# Tuning a nanobody against a SprT-like protein

An arginine projects from a helix of the target, a SprT-like domain-containing protein from Eubacteriales, placing a positive charge beside a largely nonpolar surface. The binder modelled against this site is a 122-residue nanobody.

Target sequence: MAGLRLELLALGIPVSSRLEPEVRVNTRAKRRLGCCFYQSGRYWIEVSQKVLENEALLKQTLVHELLHTCPKCRDHGARWRAYAQIVNEKLGYRIERTVRTETPIGPLRHEEIKYILECQSCGAQIKRMRMSKAVKSPWRYRCPCGGKLKRVL

Starting nanobody: QVQLQESGGGLVQPGGSLRLSCSASGSISSIDLMGWYRQALGKQRELVANIFSDGDTDYIDSVKGRFTISRDNAKNMVYLQMNSLKPEDTAVYFCNALIETRWSPGKLHLYWGQGTQVTVSS

All structures and outcomes here come from computation, not from experiment. Numbering runs sequentially along each chain and follows no antibody scheme.

The arginine is target R79. In the starting nanobody, our first working design, D32 forms a salt bridge with it while L98 and L108 rest against it. Binder F52 meets target P71, binder L110 meets target I86, and the framework covers target A10 and G12.

## L108I

Problem: Which way does predicted affinity move with L108I?

Solution: Sharply downward. In CDR3, L108 lies against target A78 and R79, whereas the isoleucine variant has no reliable pose. Isoleucine is just as large and nonpolar but branches nearer the backbone, suggesting that shape matters here.

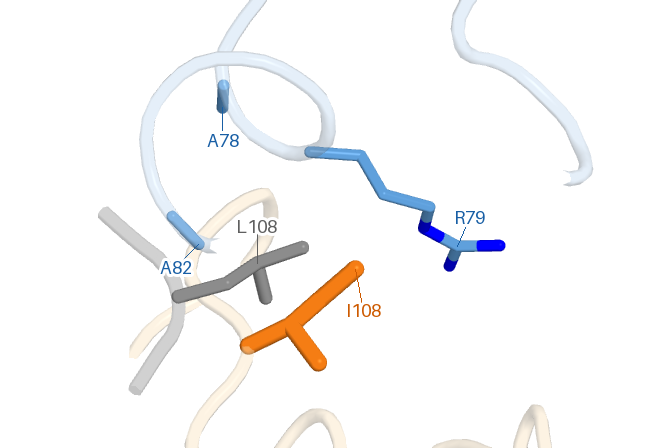
L108I beside target A78, R79 and A82, with the old side chain gray, the new one orange and target residues blue. The close-ups each come from a single predicted structure, whose polar contacts are dashed; some don't hold up in repeat predictions, and the text doesn't count them.

## D32F

Problem: Could D32F boost predicted binding?

Solution: No, it likely reduces binding greatly. Phenylalanine cannot make the salt bridge that joins D32, in CDR1, to target R79, and the nanobody's placement becomes uncertain. The missing negative charge is a plausible cause.

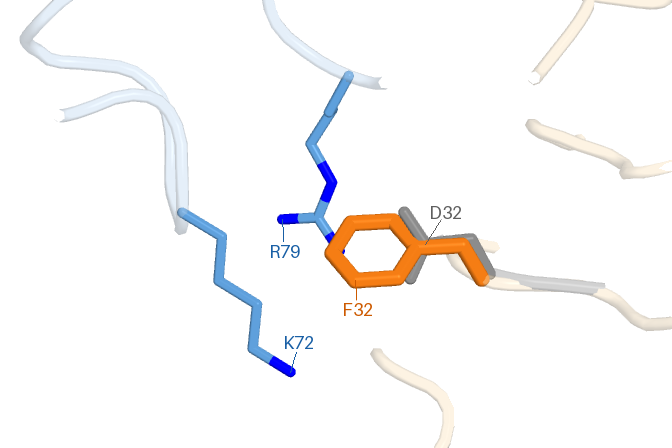
D32F, laid onto the earlier pose, with target K72 and R79.

## L110Y

Problem: Relative to the working design, would L110Y be expected to raise or lower binding?

Solution: Lower it, most likely by a lot. L110 in CDR3 makes a hydrophobic contact with target I86, but no dependable complex emerges with tyrosine. Its larger, hydroxyl-bearing ring may fit this spot poorly.

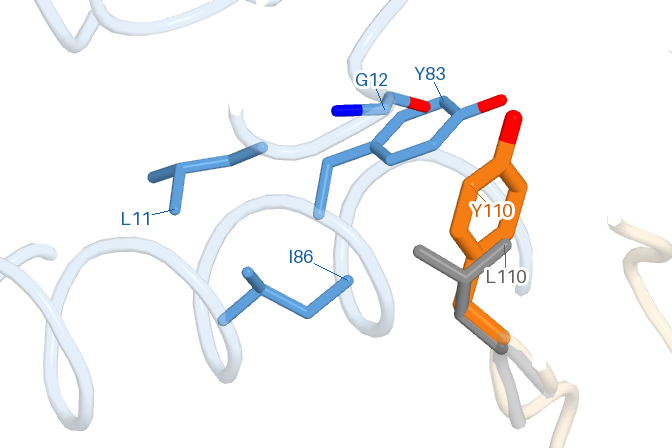
L110Y, laid onto the earlier pose, with target L11, G12, Y83 and I86.

## L98V

Problem: Does the L98V variant show enhanced computed affinity over the working design?

Solution: No, much diminished. L98 in CDR3 nestles against target R79 and Y83, while the valine variant cannot be placed with confidence. Being a carbon shorter, valine may not reach the arginine's nonpolar stem and the tyrosine ring.

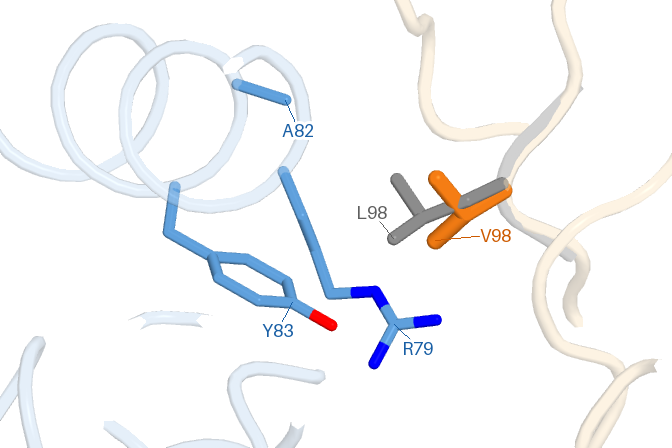
L98V, laid onto the earlier pose, with target R79, A82 and Y83.

## L108S

Problem: How is the L108S variant predicted to bind compared with the working design?

Solution: Far more weakly. Leucine's contacts with target A78 and R79 give way to an uncertain pose. Small, polar serine probably offers too little nonpolar surface to cover this part of the helix.

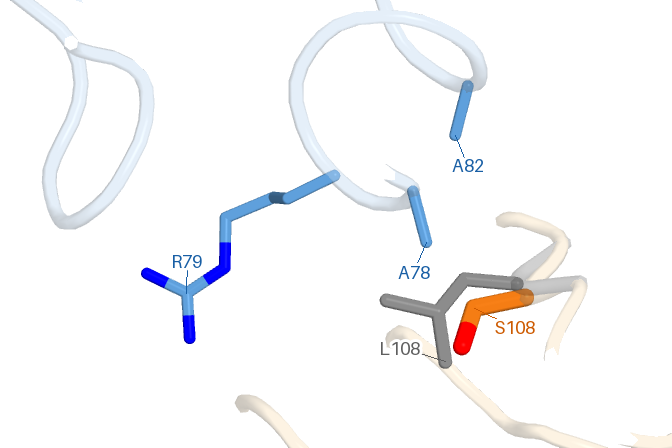
L108S, laid onto the earlier pose, with target A78, R79 and A82.

## D32L

Problem: In which direction does D32L move the modelled affinity?

Solution: Steeply downward. The salt bridge to target R79 is removed, and no convincing pose remains. Leucine fares like the larger phenylalanine, which points to lost charge more than to ring bulk.

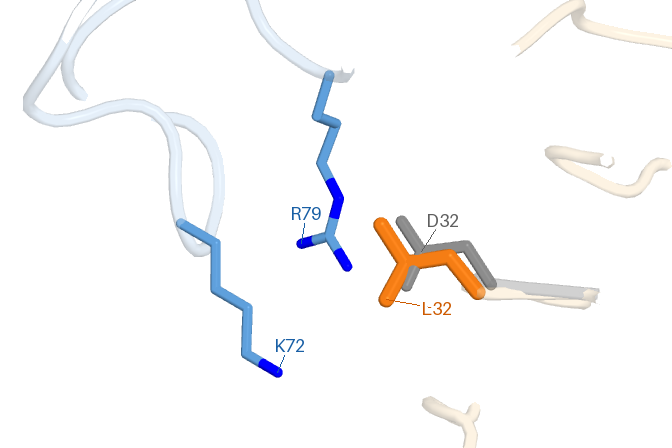
D32L, laid onto the earlier pose, with target K72 and R79.

## L98G

Problem: Could L98G strengthen predicted binding?

Solution: No, it likely weakens binding severely. Glycine has no side chain to set against target R79 and Y83, and the model settles on no clear arrangement. Added flexibility in CDR3 may compound the loss.

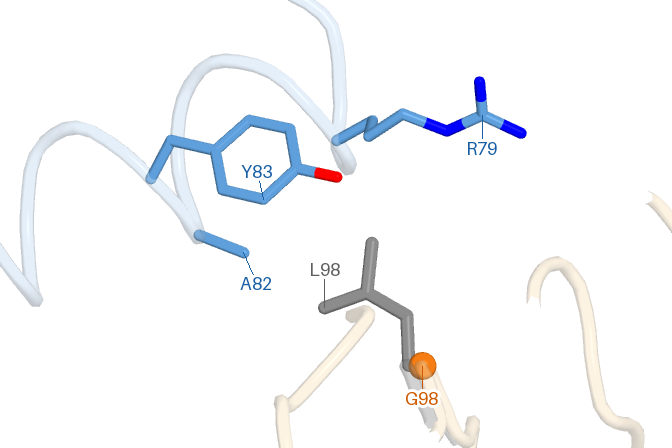
L98G, laid onto the earlier pose, with target R79, A82 and Y83.

## L98A

Problem: Would L98A be expected to raise or lower binding?

Solution: Lower it substantially, most likely. Again no trustworthy pose replaces leucine's contacts with target R79 and Y83. Alanine is less flexible than glycine, so missing side-chain volume is the simpler explanation for both.

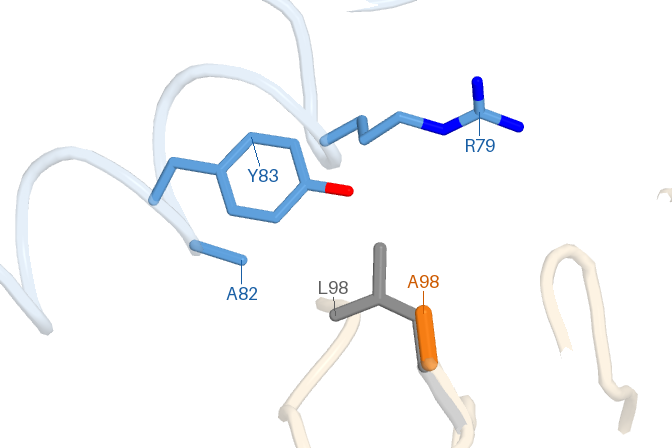
L98A, laid onto the earlier pose, with target R79, A82 and Y83.

## G106F

Problem: Does the G106F variant show enhanced predicted affinity?

Solution: No, comparable. G106 in CDR3 only grazes target A78 and R81, and phenylalanine merely brushes R81, so the ring probably buries little surface. A salt bridge appears elsewhere, between binder D61 and target R18, without a net gain. The starting nanobody remains the working design.

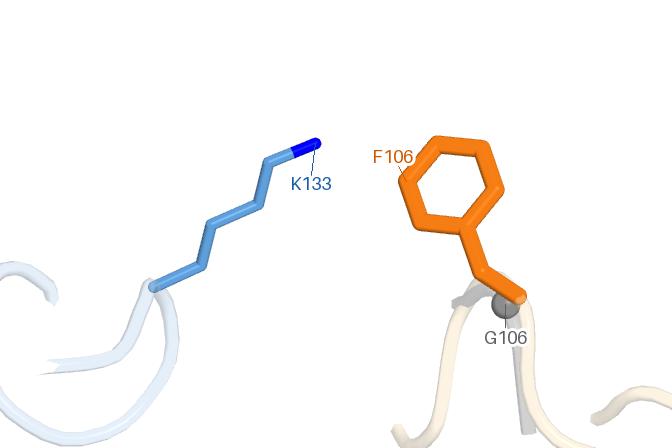
G106F, with the old binder laid onto the new pose and target K133 drawn.

## L33I

Problem: How does the L33I variant's modelled binding compare with the working design's?

Solution: It is far tighter, and L33I joins the working design. This CDR1 residue makes only glancing contact with target P14 and Y83 before and after, so the contacts do not explain the gain. Isoleucine's branching might steady the loop beside binder D32, but that is conjecture.

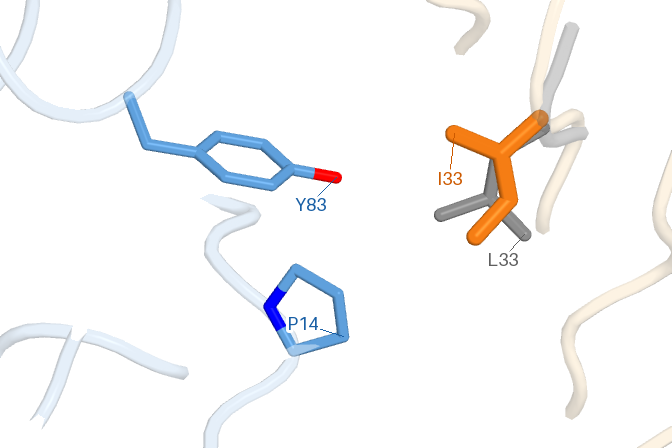
L33I with target P14 and Y83.

## L108P

Problem: With L33I in place, which way does L108P move predicted affinity?

Solution: Downward. Where leucine presses against target A78 and R79, proline only skims A78 and A82. Binder K64 also comes near the like-charged target R18. Thinner contact with the helix probably contributes to the decline.

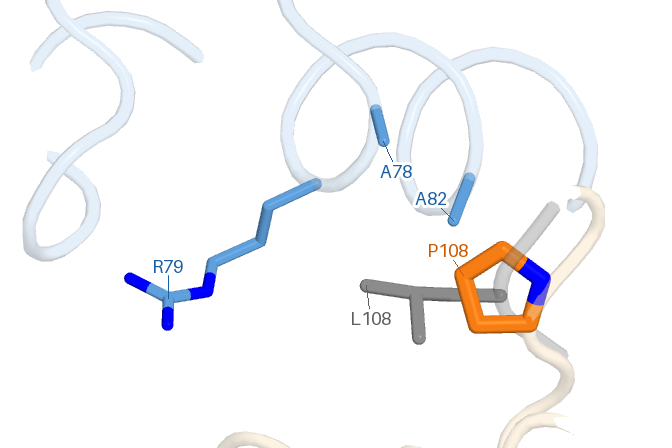
L108P with target A78, R79 and A82.

## L108R

Problem: Could L108R boost computed binding?

Solution: No, it likely cuts binding sharply. Leucine's packing against target A78 and R79 is replaced by a positive charge near R79, which presumably repels it. Binder W112 also loses target L11. New contacts from binder F52 to target K72 and binder L98 to target A82 do not compensate.

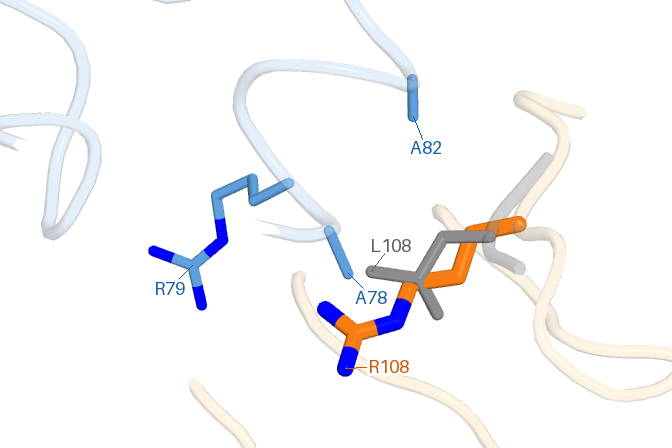
L108R with target A78, R79 and A82.

## F52D

Problem: Relative to the working design, would F52D be expected to raise or lower binding?

Solution: Raise it, most likely, so F52D is carried forward with L33I. In CDR2, F52 leans on target P71 and R79. Aspartate instead sits against target K72 and forms salt bridges with K72 and R79. Elsewhere, binder D56 pairs with target K72, binder D58 pairs with target R18, and binder I33 reaches target P71, though binder W112 loses target L11. An acid appears to suit this basic patch better than a ring does.

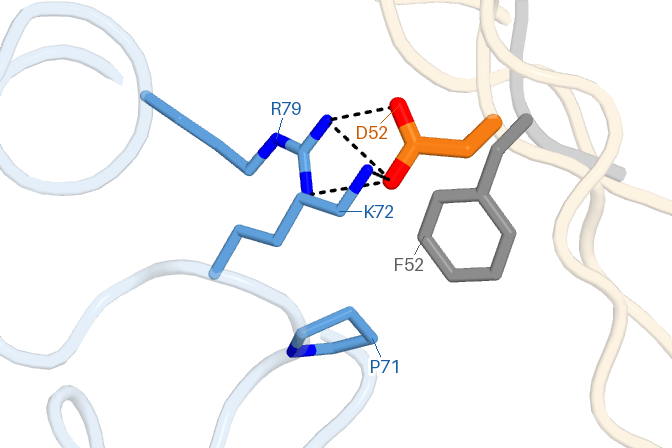
F52D with target P71, K72 and R79.

## L110T

Problem: Does the L110T variant show enhanced modelled affinity over the working design?

Solution: No, greatly diminished. Leucine's contact with target I86 is lost as threonine lies against target L11 and hydrogen-bonds to its backbone. The pose shifts: binder D32 gains packing and a hydrogen bond with target Y83, binder I33 trades target P71 and R79 for P14, and binder Y37 loses its hydrogen bond to target G12. Taken with L110Y, this suggests that the position needs a medium-sized nonpolar side chain.

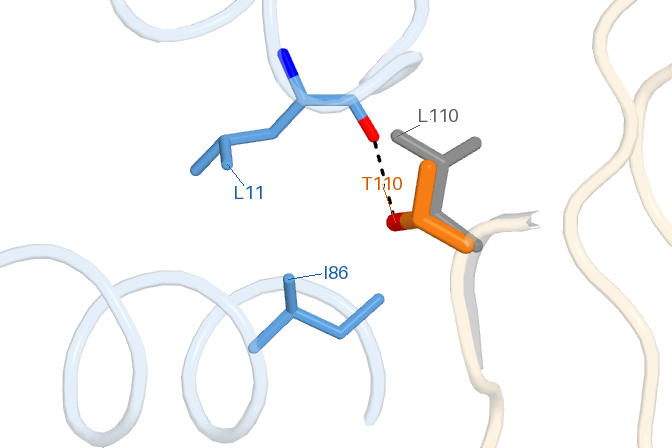
L110T, with the old binder laid onto the new pose and target L11 and I86 drawn.

## L98F

Problem: How is the L98F variant expected to bind compared with the working design?

Solution: Far more weakly. L98 now fits against target R79, A82 and Y83, and phenylalanine leaves the pose unresolved. Since smaller side chains also fare badly, the space seems closely matched to leucine.

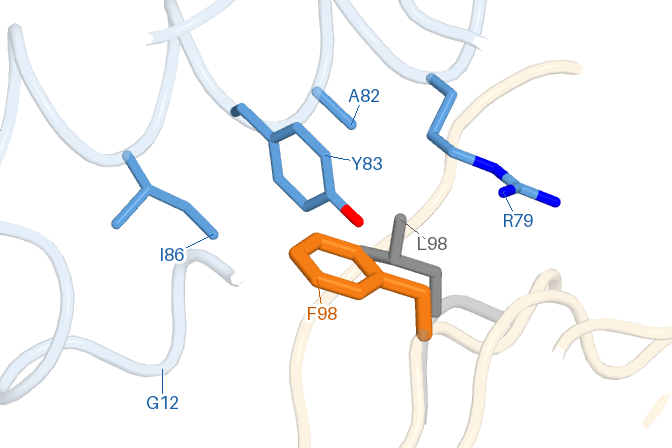
L98F, laid onto the earlier pose, with target G12, R79, A82, Y83 and I86.

## The resulting design

The best design overall carries the substitutions L33I and F52D. It has a confidently modelled interface and is predicted to bind far better than the start.

Final nanobody: QVQLQESGGGLVQPGGSLRLSCSASGSISSIDIMGWYRQALGKQRELVANIDSDGDTDYIDSVKGRFTISRDNAKNMVYLQMNSLKPEDTAVYFCNALIETRWSPGKLHLYWGQGTQVTVSS

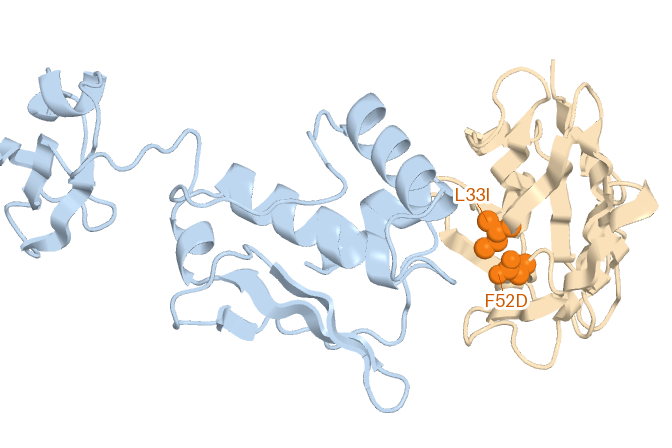
The whole final complex, with the target pale blue, the binder pale orange, and the L33I and F52D side chains as orange spheres.

## What this target wants

The predictions favor acids facing the target's basic residues. Binder D32 and D52 pair with target R79, binder D52, D54 and D56 surround target K72, and binder D58 meets target R18. Of these binder positions, only 32 and 52 are tested by substitution.

Along the target helix from A78 to I86, they favor leucine at binder positions 98, 108 and 110. Isoleucine is preferred at binder position 33, where it ends up against target P71 and R79, while position 106 accepts glycine or phenylalanine about equally. The unchanged framework completes the interface: Y37 and R45 hydrogen-bond to the backbone of target G12 and A10, L47 covers target L9 and P14, and W112 rests on target G12.

The predictions argue against making binder position 32 nonpolar, placing a positive charge beside target R79, or changing the size, branching or polarity of the CDR3 leucines that meet the helix.